# Nanobody variants against an archaeal CRM domain

A phenylalanine in a surface loop, close to a helix rich in glutamates, marked the binding site on the target, a CRM domain-containing protein from Archaea. Every structure and outcome described here came from a model's prediction, and none from an experiment.

Target sequence: MMDKVVLGRLALDIPVSVQVGKNGISDALLKELGILLKKRKLIKVRLLRSFLGTSEKKETIEHLATVTQSQVVFARGNTFALYREKL

Starting nanobody (VHH): EVKLVESGGGLVQPGGSLRLSCAASGSGQYPIRMGWYRQTPGKQRDLVADIGLRGSANYGDSVKGRFTISRDNTKNTVYLQMNSLKPEDTAVYYCYGRVNADNEYWGQGTQVTVSS

Predicted starting complex, target first:
Amino acid sequence: MMDKVVLGRLALDIPVSVQVGKNGISDALLKELGILLKKRKLIKVRLLRSFLGTSEKKETIEHLATVTQSQVVFARGNTFALYREKL
Amino acid sequence: EVKLVESGGGLVQPGGSLRLSCAASGSGQYPIRMGWYRQTPGKQRDLVADIGLRGSANYGDSVKGRFTISRDNTKNTVYLQMNSLKPEDTAVYYCYGRVNADNEYWGQGTQVTVSS
């Protein structure tokens, strides 16, 4: 199991793979996240302002990690990274 | 395109209880915040309660301690348990859901009447 601090540093250097916009949290978004986590284990996500005000950001990030069975390893501004150790 | 369907309203005596439900359906979207506002004729809608994806809840001052909001994300449904009801709780209760920064969805409203 790779250390969260190491994963957070690795996340700095990868591109954003998924953006969450006006369609919000949807079945299509969750499917896309699941597919990418299976392929890459570590992905970076950006929350667009069309989706979210500031007050729900933390709760949303934690929810997405929970429902995709992943962990948050990096969060800065409107960008966060998810890691799934096992498929 | 999210559709909100409320149920559970009705007539109840003071001191009684009701449980409201609101199911979100349609476009496969999950509102980041759901809850209820209420309105009496000639007045603006007032917040009753709302709740986020992981259970963070807000309550209007007049209902704190009497009403409890909860959420079941597997059913995309929010519940409002209303205890110790008073005549001043009489209103149309509207379910509310927000899926993004700009778009809000509202239900048709359900009447709650508290009267002897």
């Amino acid at each position: 199991m790779m250390d969260k601090v190491v994963l957070g540093r690795l996340a700095l250097d990868i591109p954003v793979s998924v953006q969450v916009g006006k369609n919000g949290i949807s079945d299509a978004l969750l499917k896309e996240l699941g597919i990418l986590l299976k392929k890459r284990k570590l992905i970076k996500v950006r929350l667009l302002r069309s989706f979210l005000g500031t007050s729900e950001k933390k709760e949303t990030i934690e929810h997405l990690a929970t429902v995709t069975q992943s962990q948050v390893v990096f969060a800065r501004g409107n960008t966060f990274a998810l890691y799934r150790e096992k498929l | 395109e999210v559709k909100l369907v409320e149920s559970g309203g009705g007539l109840v005596q003071p001191g009684g209880s009701l449980r409201l439900s609101c199911a979100a359906s349609g476009s496969g979207q999950y509102p980041i915040r759901m809850g209820w506002y209420r309105q009496t004729p000639g007045k603006q809608r007032d917040l009753v309660a709302d709740i986020g994806l992981r259970g963070s809840a807000n309550y209007g001052d007049s209902v704190k301690g009497r009403f409890t909001i909860s959420r079941d994300n597997t059913k995309n449904t929010v519940y409002l348990q209303m205890n110790s009801l008073k005549p001043e709780d009489t209103a149309v209760y509207y379910c509310y859901g927000r899926v993004n920064a700009d778009n809000e969805y509202w239900g048709q409203g359900t009447q709650v009447t508290v009267s002897s």

Residues are numbered sequentially along each chain, not by an antibody scheme. At the start, the binder's CDR1 lay along target residues N23 to D27, CDR2 met the helix around E59, and CDR3 reached the loops carrying K22 and F51. Each variant was built on, and compared with, the best design so far, called the incumbent.

## 1. I32D + V99L

Binder I32 in CDR1 rested against target I25, F51 and E56, while V99 in CDR3 only grazed G24 and F51. With aspartate and leucine in their places, the variant was predicted to bind far more weakly. No reliable pose emerged. A negative charge between hydrophobic residues and a glutamate was a plausible cause, although the two changes could not be separated.

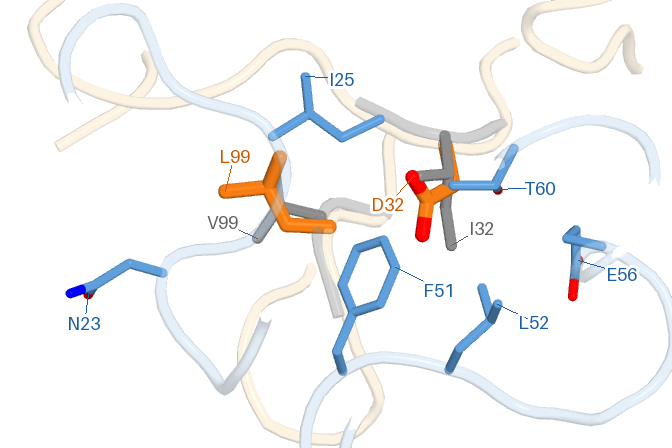
I32D + V99L near target I25, F51 and E56, with old side chains in gray, new ones in orange and target residues in blue. Here and below, any dashes link polar atoms that lie close in one sampled model; the text follows the consensus of the predictions, so the two can differ.

## 2. R98F

Phenylalanine replaced the CDR3 arginine that formed a salt bridge with target E56. This was expected to reduce affinity sharply. The binder could not be placed with confidence, perhaps because an uncharged ring left the glutamate without that partner.

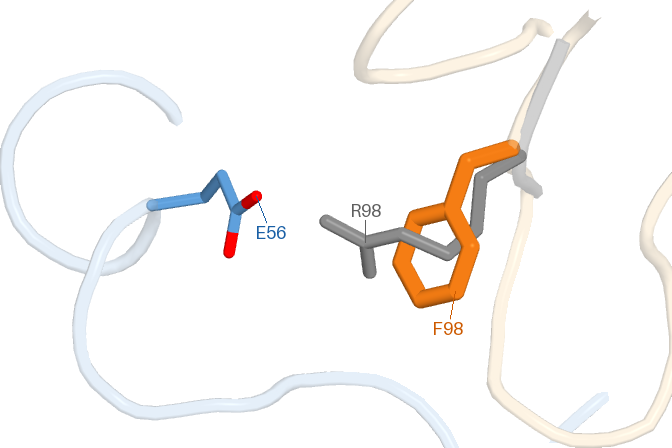
R98F beside target E56.

## 3. I32L

Binder I32, in contact with target I25, F51 and E56, became its isomer leucine. The prediction was for weaker binding, and the pose was uncertain. Since hydrophobicity hardly changed, the patch probably suited the shape of isoleucine, which branches closer to the backbone.

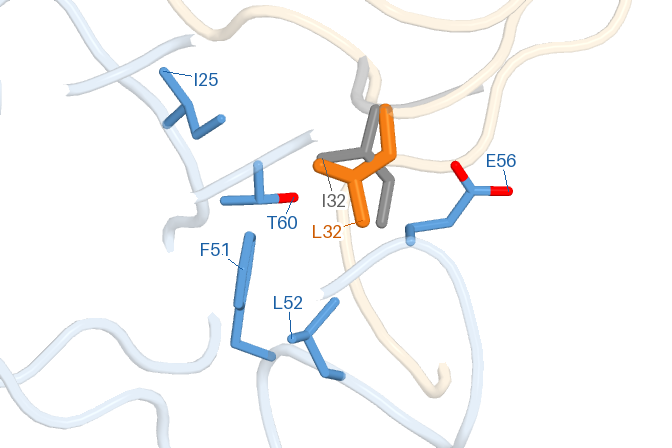
I32L among target I25, F51, L52 and E56.

## 4. N100Y

In CDR3, N100 hydrogen-bonded to the backbone of target K22 and lay against K22 and F51. Tyrosine here was expected to reduce affinity greatly. No dependable contacts could be read, but the ring may have been too large for the space between the two target loops.

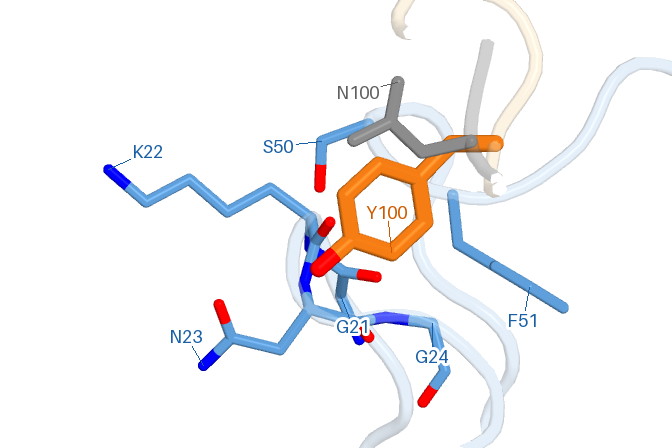
N100Y with target K22, N23, S50 and F51.

## 5. R98H

Histidine took the place of binder R98, the salt-bridge partner of target E56. Much weaker binding was predicted, with no settled pose. Histidine is shorter than arginine and mostly uncharged at neutral pH, so it probably could not maintain the ion pair.

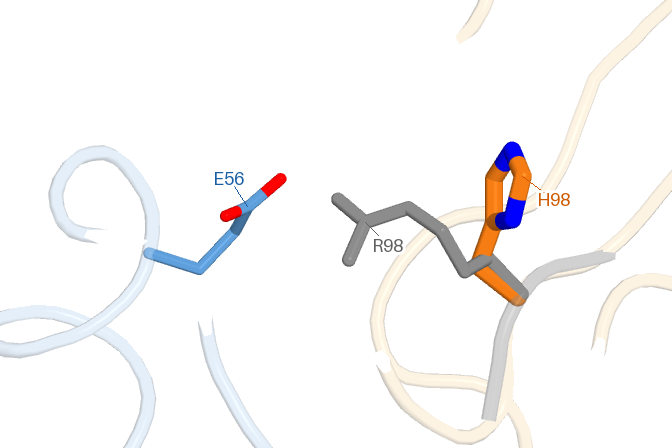
R98H beside target E56.

## 6. S56H + V99F

S56 in CDR2 hydrogen-bonded to target E59 through both backbone and side chain, and binder V99 brushed target G24 and F51. Enlarging them to histidine and phenylalanine gave a variant predicted to bind far more weakly. Its placement was unreliable. Loss of the serine hydroxyl, crowding by either ring, or both could have been responsible.

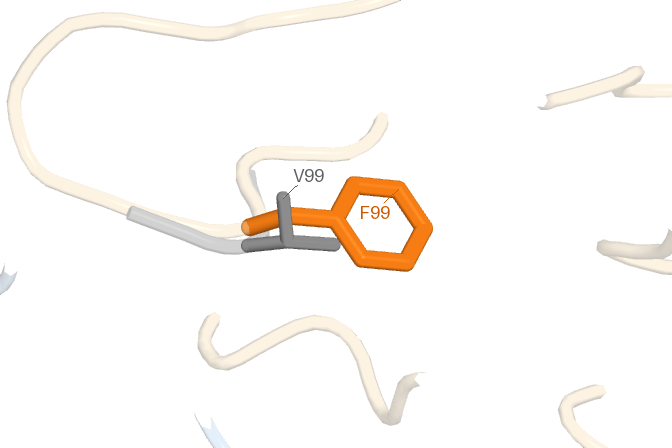
The V99F change in close-up.

## 7. N100I

Isoleucine replaced binder N100, which touched target F51 and bonded to the K22 backbone. The change was expected to reduce affinity severely, and the complex was poorly defined. Although close to asparagine in size, isoleucine has no side-chain hydrogen-bonding group, which suggested that polarity mattered here.

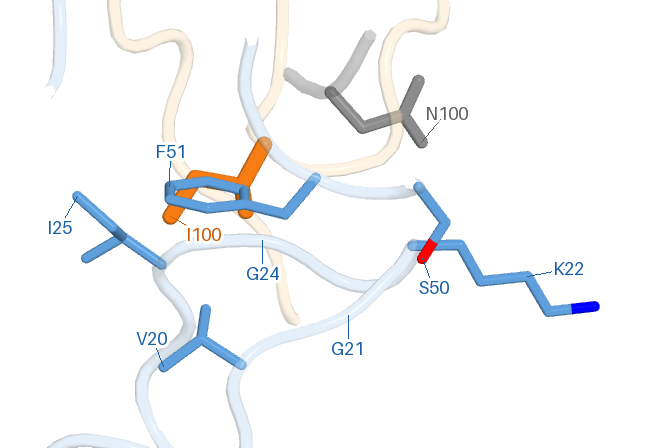
N100I with target K22, G24, S50 and F51.

## 8. Y30L

Y30 in CDR1 stretched across target I25, S26 and D27, pairing with the I25 backbone and hydrogen-bonding to D27. With leucine there, the nanobody was predicted to bind much more weakly. No trustworthy pose was found. Leucine could in principle keep the backbone bond, so the missing ring and hydroxyl were the likelier cause.

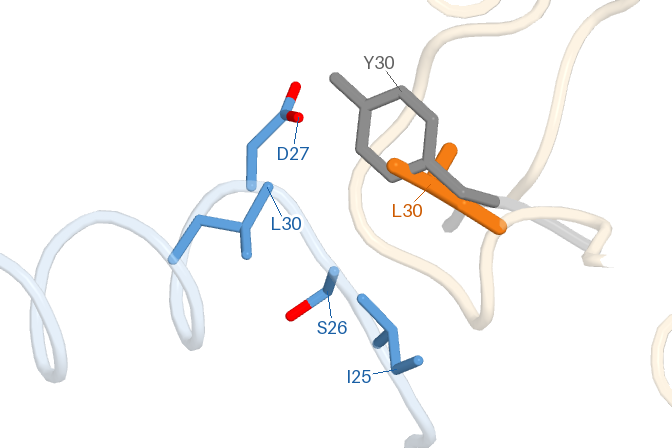
Y30L alongside target I25, S26, D27 and L30.

## 9. A101N

Asparagine replaced A101 in CDR3, which made backbone-to-backbone hydrogen bonds with target S50 and F51 and touched S50 and L52. This variant was predicted to bind more tightly and became the incumbent.

The new side chain hydrogen-bonded to the backbone of target R49, L52 and G53. The F51 bond and L52 contact persisted, those with S50 dropped out, and binder L53 gained contact with target I25. The amide probably helped by satisfying exposed backbone groups, which a methyl group cannot do.

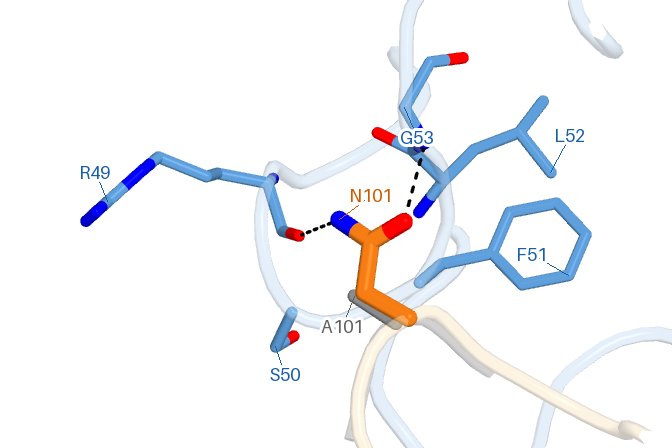
A101N against the target loop from R49 to G53.

## 10. G28Y + R98Y

Tyrosines replaced both G28 in CDR1, whose backbone bonded to that of target D27, and binder R98, which paired with target E56. Together they were expected to reduce affinity steeply. The pose was unresolved. Removing the positive charge fitted the earlier results at position 98, though losing the flexible glycine may also have contributed.

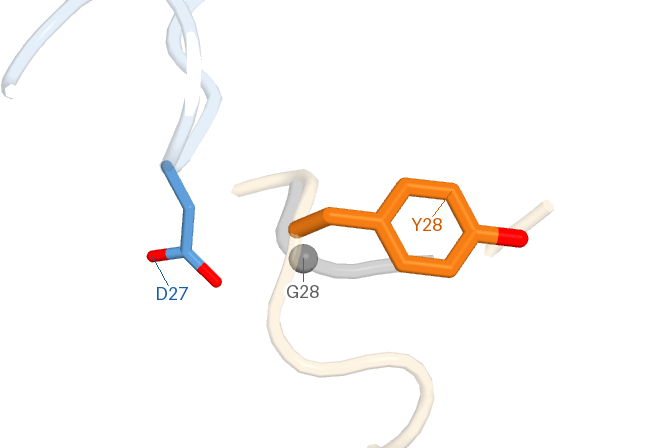
G28Y beside target D27.

## 11. G52Q

G52 in CDR2, which scarcely reached target E59, became glutamine. The change was expected to enhance affinity and was carried forward with A101N.

Q52 hydrogen-bonded to the backbone of target S55 and lay against E56 and E59, apparently filling space that glycine had left empty. Elsewhere, binder R33 gained a salt bridge with target E56, binder I32 a contact with I25, and binder N101 a backbone bond with S50. Binder L53 lost its contact with target I25 and its backbone bond to E59, so the benefit may have reflected a wider resettling of the interface.

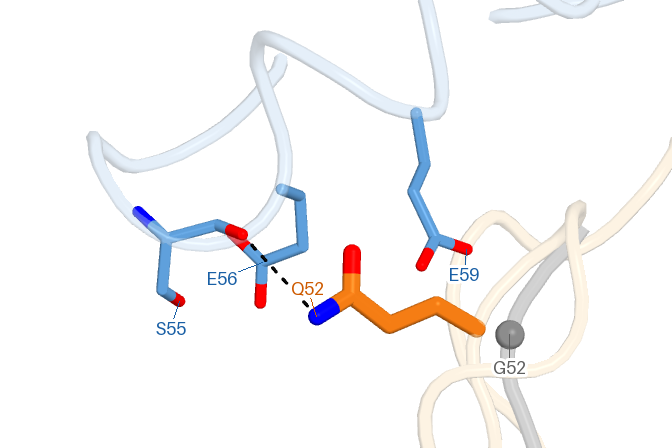
G52Q with target S55, E56 and E59.

## 12. V99N + N101R

Binder V99, at the fringe of target G24 and F51, became asparagine. Arginine replaced binder N101, which bonded along the target backbone from R49 to G53 and touched F51 and L52. The pair was predicted to bind far more weakly, with no credible pose. A long, charged arginine may have been unable to reproduce the amide's close bonds, but V99N could have shared the blame.

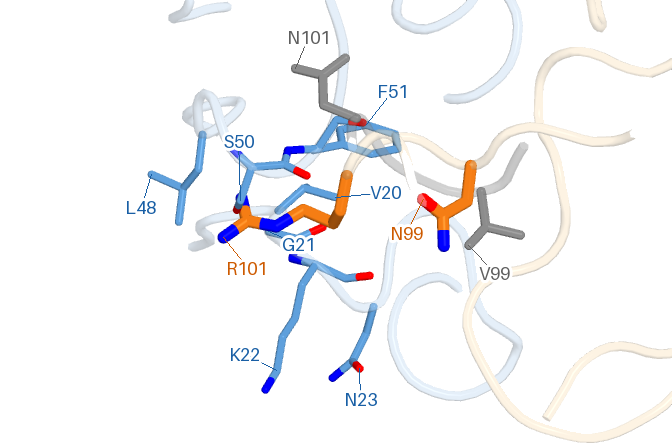
V99N + N101R near target K22, N23, S50 and F51.

## 13. G28Y + L53S

Tyrosine replaced binder G28, the backbone partner of target D27, and serine replaced L53 in CDR2, which leaned on target T60 and H63. A large loss of affinity was expected. The new contacts could not be assigned. Serine may have given up hydrophobic cover on the helix, although G28Y was never tested alone.

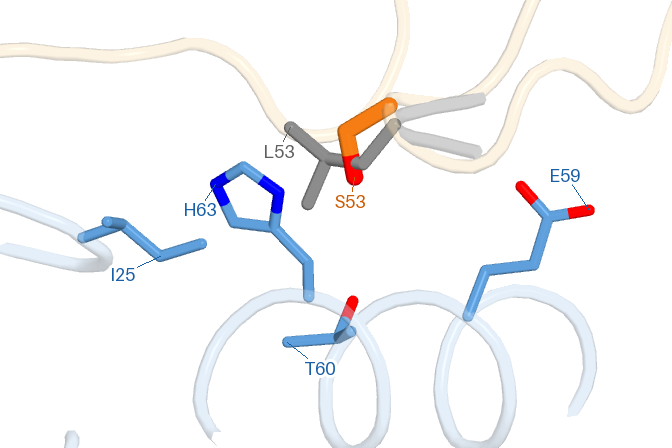
L53S with target I25, E59, T60 and H63.

## 14. R98K + N100S

Lysine replaced binder R98, the partner of target E56, and serine replaced binder N100, which contacted target K22 and F51 and bonded to the K22 backbone. The variant was predicted to bind far more tightly, and both changes entered the incumbent.

K98 kept the salt bridge and also packed against E56. S100 retained the asparagine's contacts and added a hydrogen bond to the target S50 backbone. Binder D102 gained contact with target K22 and a backbone bond with S50, while binder N101 lost its bond to target G53. Smaller side chains that preserved charge and hydrogen bonding may have let CDR3 sit closer, but neither change could be credited alone.

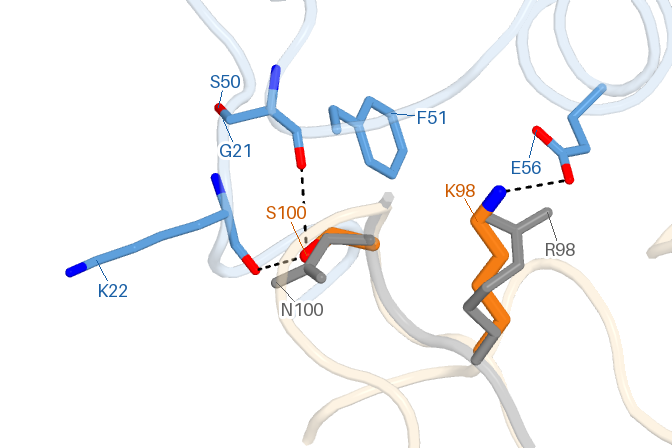
R98K + N100S with target K22, S50, F51 and E56.

## 15. L53I

Binder L53, lying against target T60 and H63, became isoleucine. Predicted affinity was essentially unchanged, and the incumbent stayed. I53 kept the H63 contact and exchanged T60 for E59, suggesting that this part of the helix accepted either hydrophobic shape.

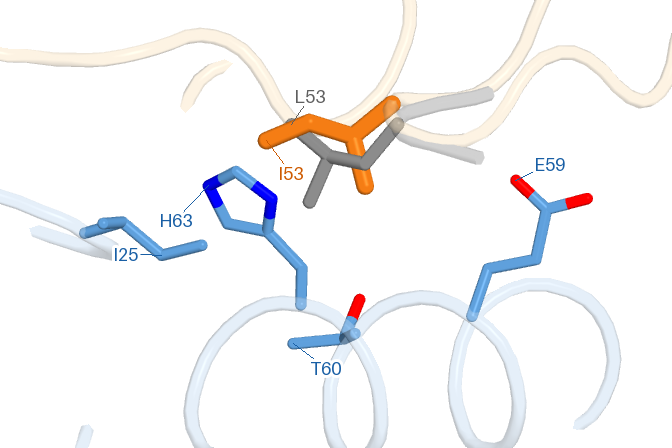
L53I with target I25, E59, T60 and H63.

## 16. N103K

In the incumbent, N103 in CDR3 hydrogen-bonded to the backbone of target K22. A lysine there was expected to leave affinity about the same and was not kept. K103 bonded to target N23 instead, probably an even trade of polar contacts.

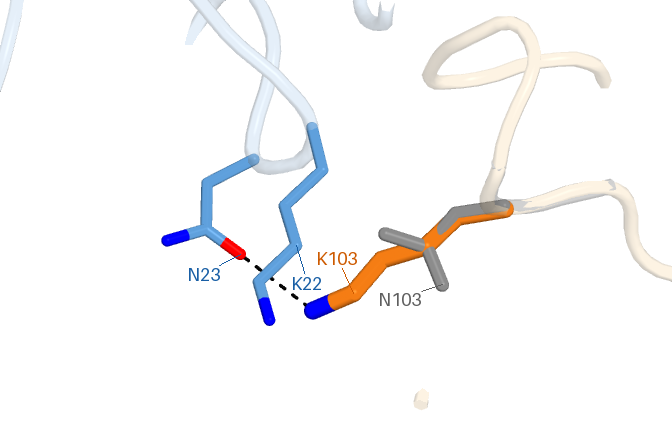
N103K beside target K22 and N23.

## 17. G28F + R54A

Phenylalanine replaced binder G28, which paired with the target D27 backbone. Alanine replaced R54 in CDR2, which lay along target E59 and H63, bonding to T66 through its side chain and to E59 through its backbone. The variant was predicted to bind more weakly, leaving the incumbent in place.

Both backbone bonds survived, and A54 still touched E59, but the H63 and T66 contacts disappeared. The shortened side chain was the more visible explanation, though a cost from F28 could not be excluded.

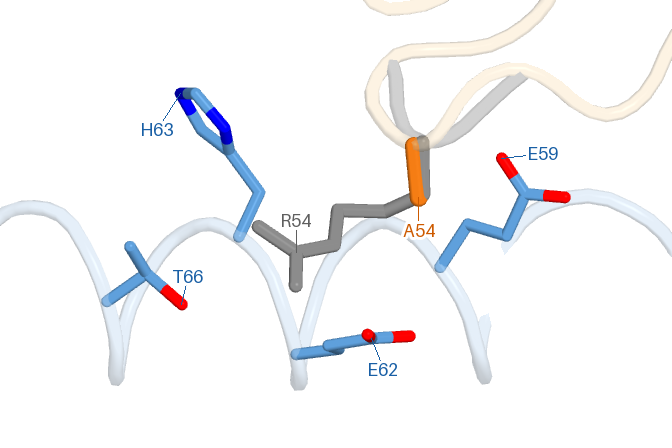
R54A with target E59, E62, H63 and T66.

## The final design and what the target favored

The best design carried G52Q + R98K + N100S + A101N. It was predicted to bind far more tightly than the starting nanobody, with a confidently modelled interface.

Final sequence: EVKLVESGGGLVQPGGSLRLSCAASGSGQYPIRMGWYRQTPGKQRDLVADIQLRGSANYGDSVKGRFTISRDNTKNTVYLQMNSLKPEDTAVYYCYGKVSNDNEYWGQGTQVTVSS

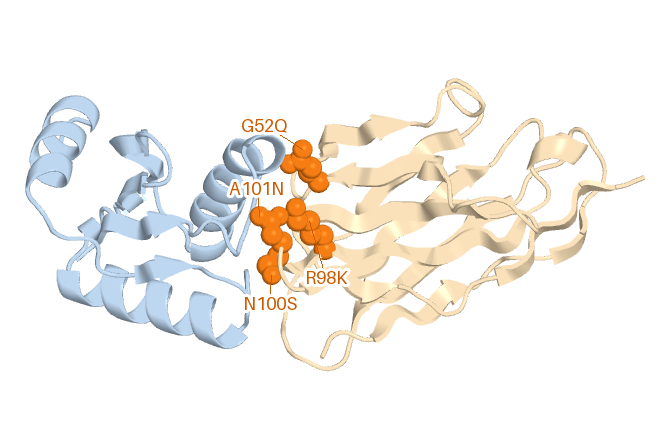
The whole final complex, with the target in pale blue, the binder in pale orange and side chains that differ from the start as orange spheres.

In CDR3, the predictions favored compact polar side chains that could bond to the backbone of the target's K22 and F51 loops: serine at binder position 100 and asparagine at 101. They also favored a positive charge at 98 facing target E56, with lysine doing best in combination with S100. In CDR1, they preferred tyrosine at 30 along target I25 to D27, and isoleucine at 32 against I25 and F51. Against the helix, the favored CDR2 had glutamine at 52, leucine or isoleucine at 53, and the original R54 and S56, although those last two were only changed in pairs.

The predictions argued against uncharged rings at binder position 98, tyrosine or isoleucine at 100, and leucine at 30 or 32. Aromatic residues at 28, serine at 53, replacements for V99 and arginine at 101 appeared only in unfavorable pairs, so the case for avoiding each was less certain.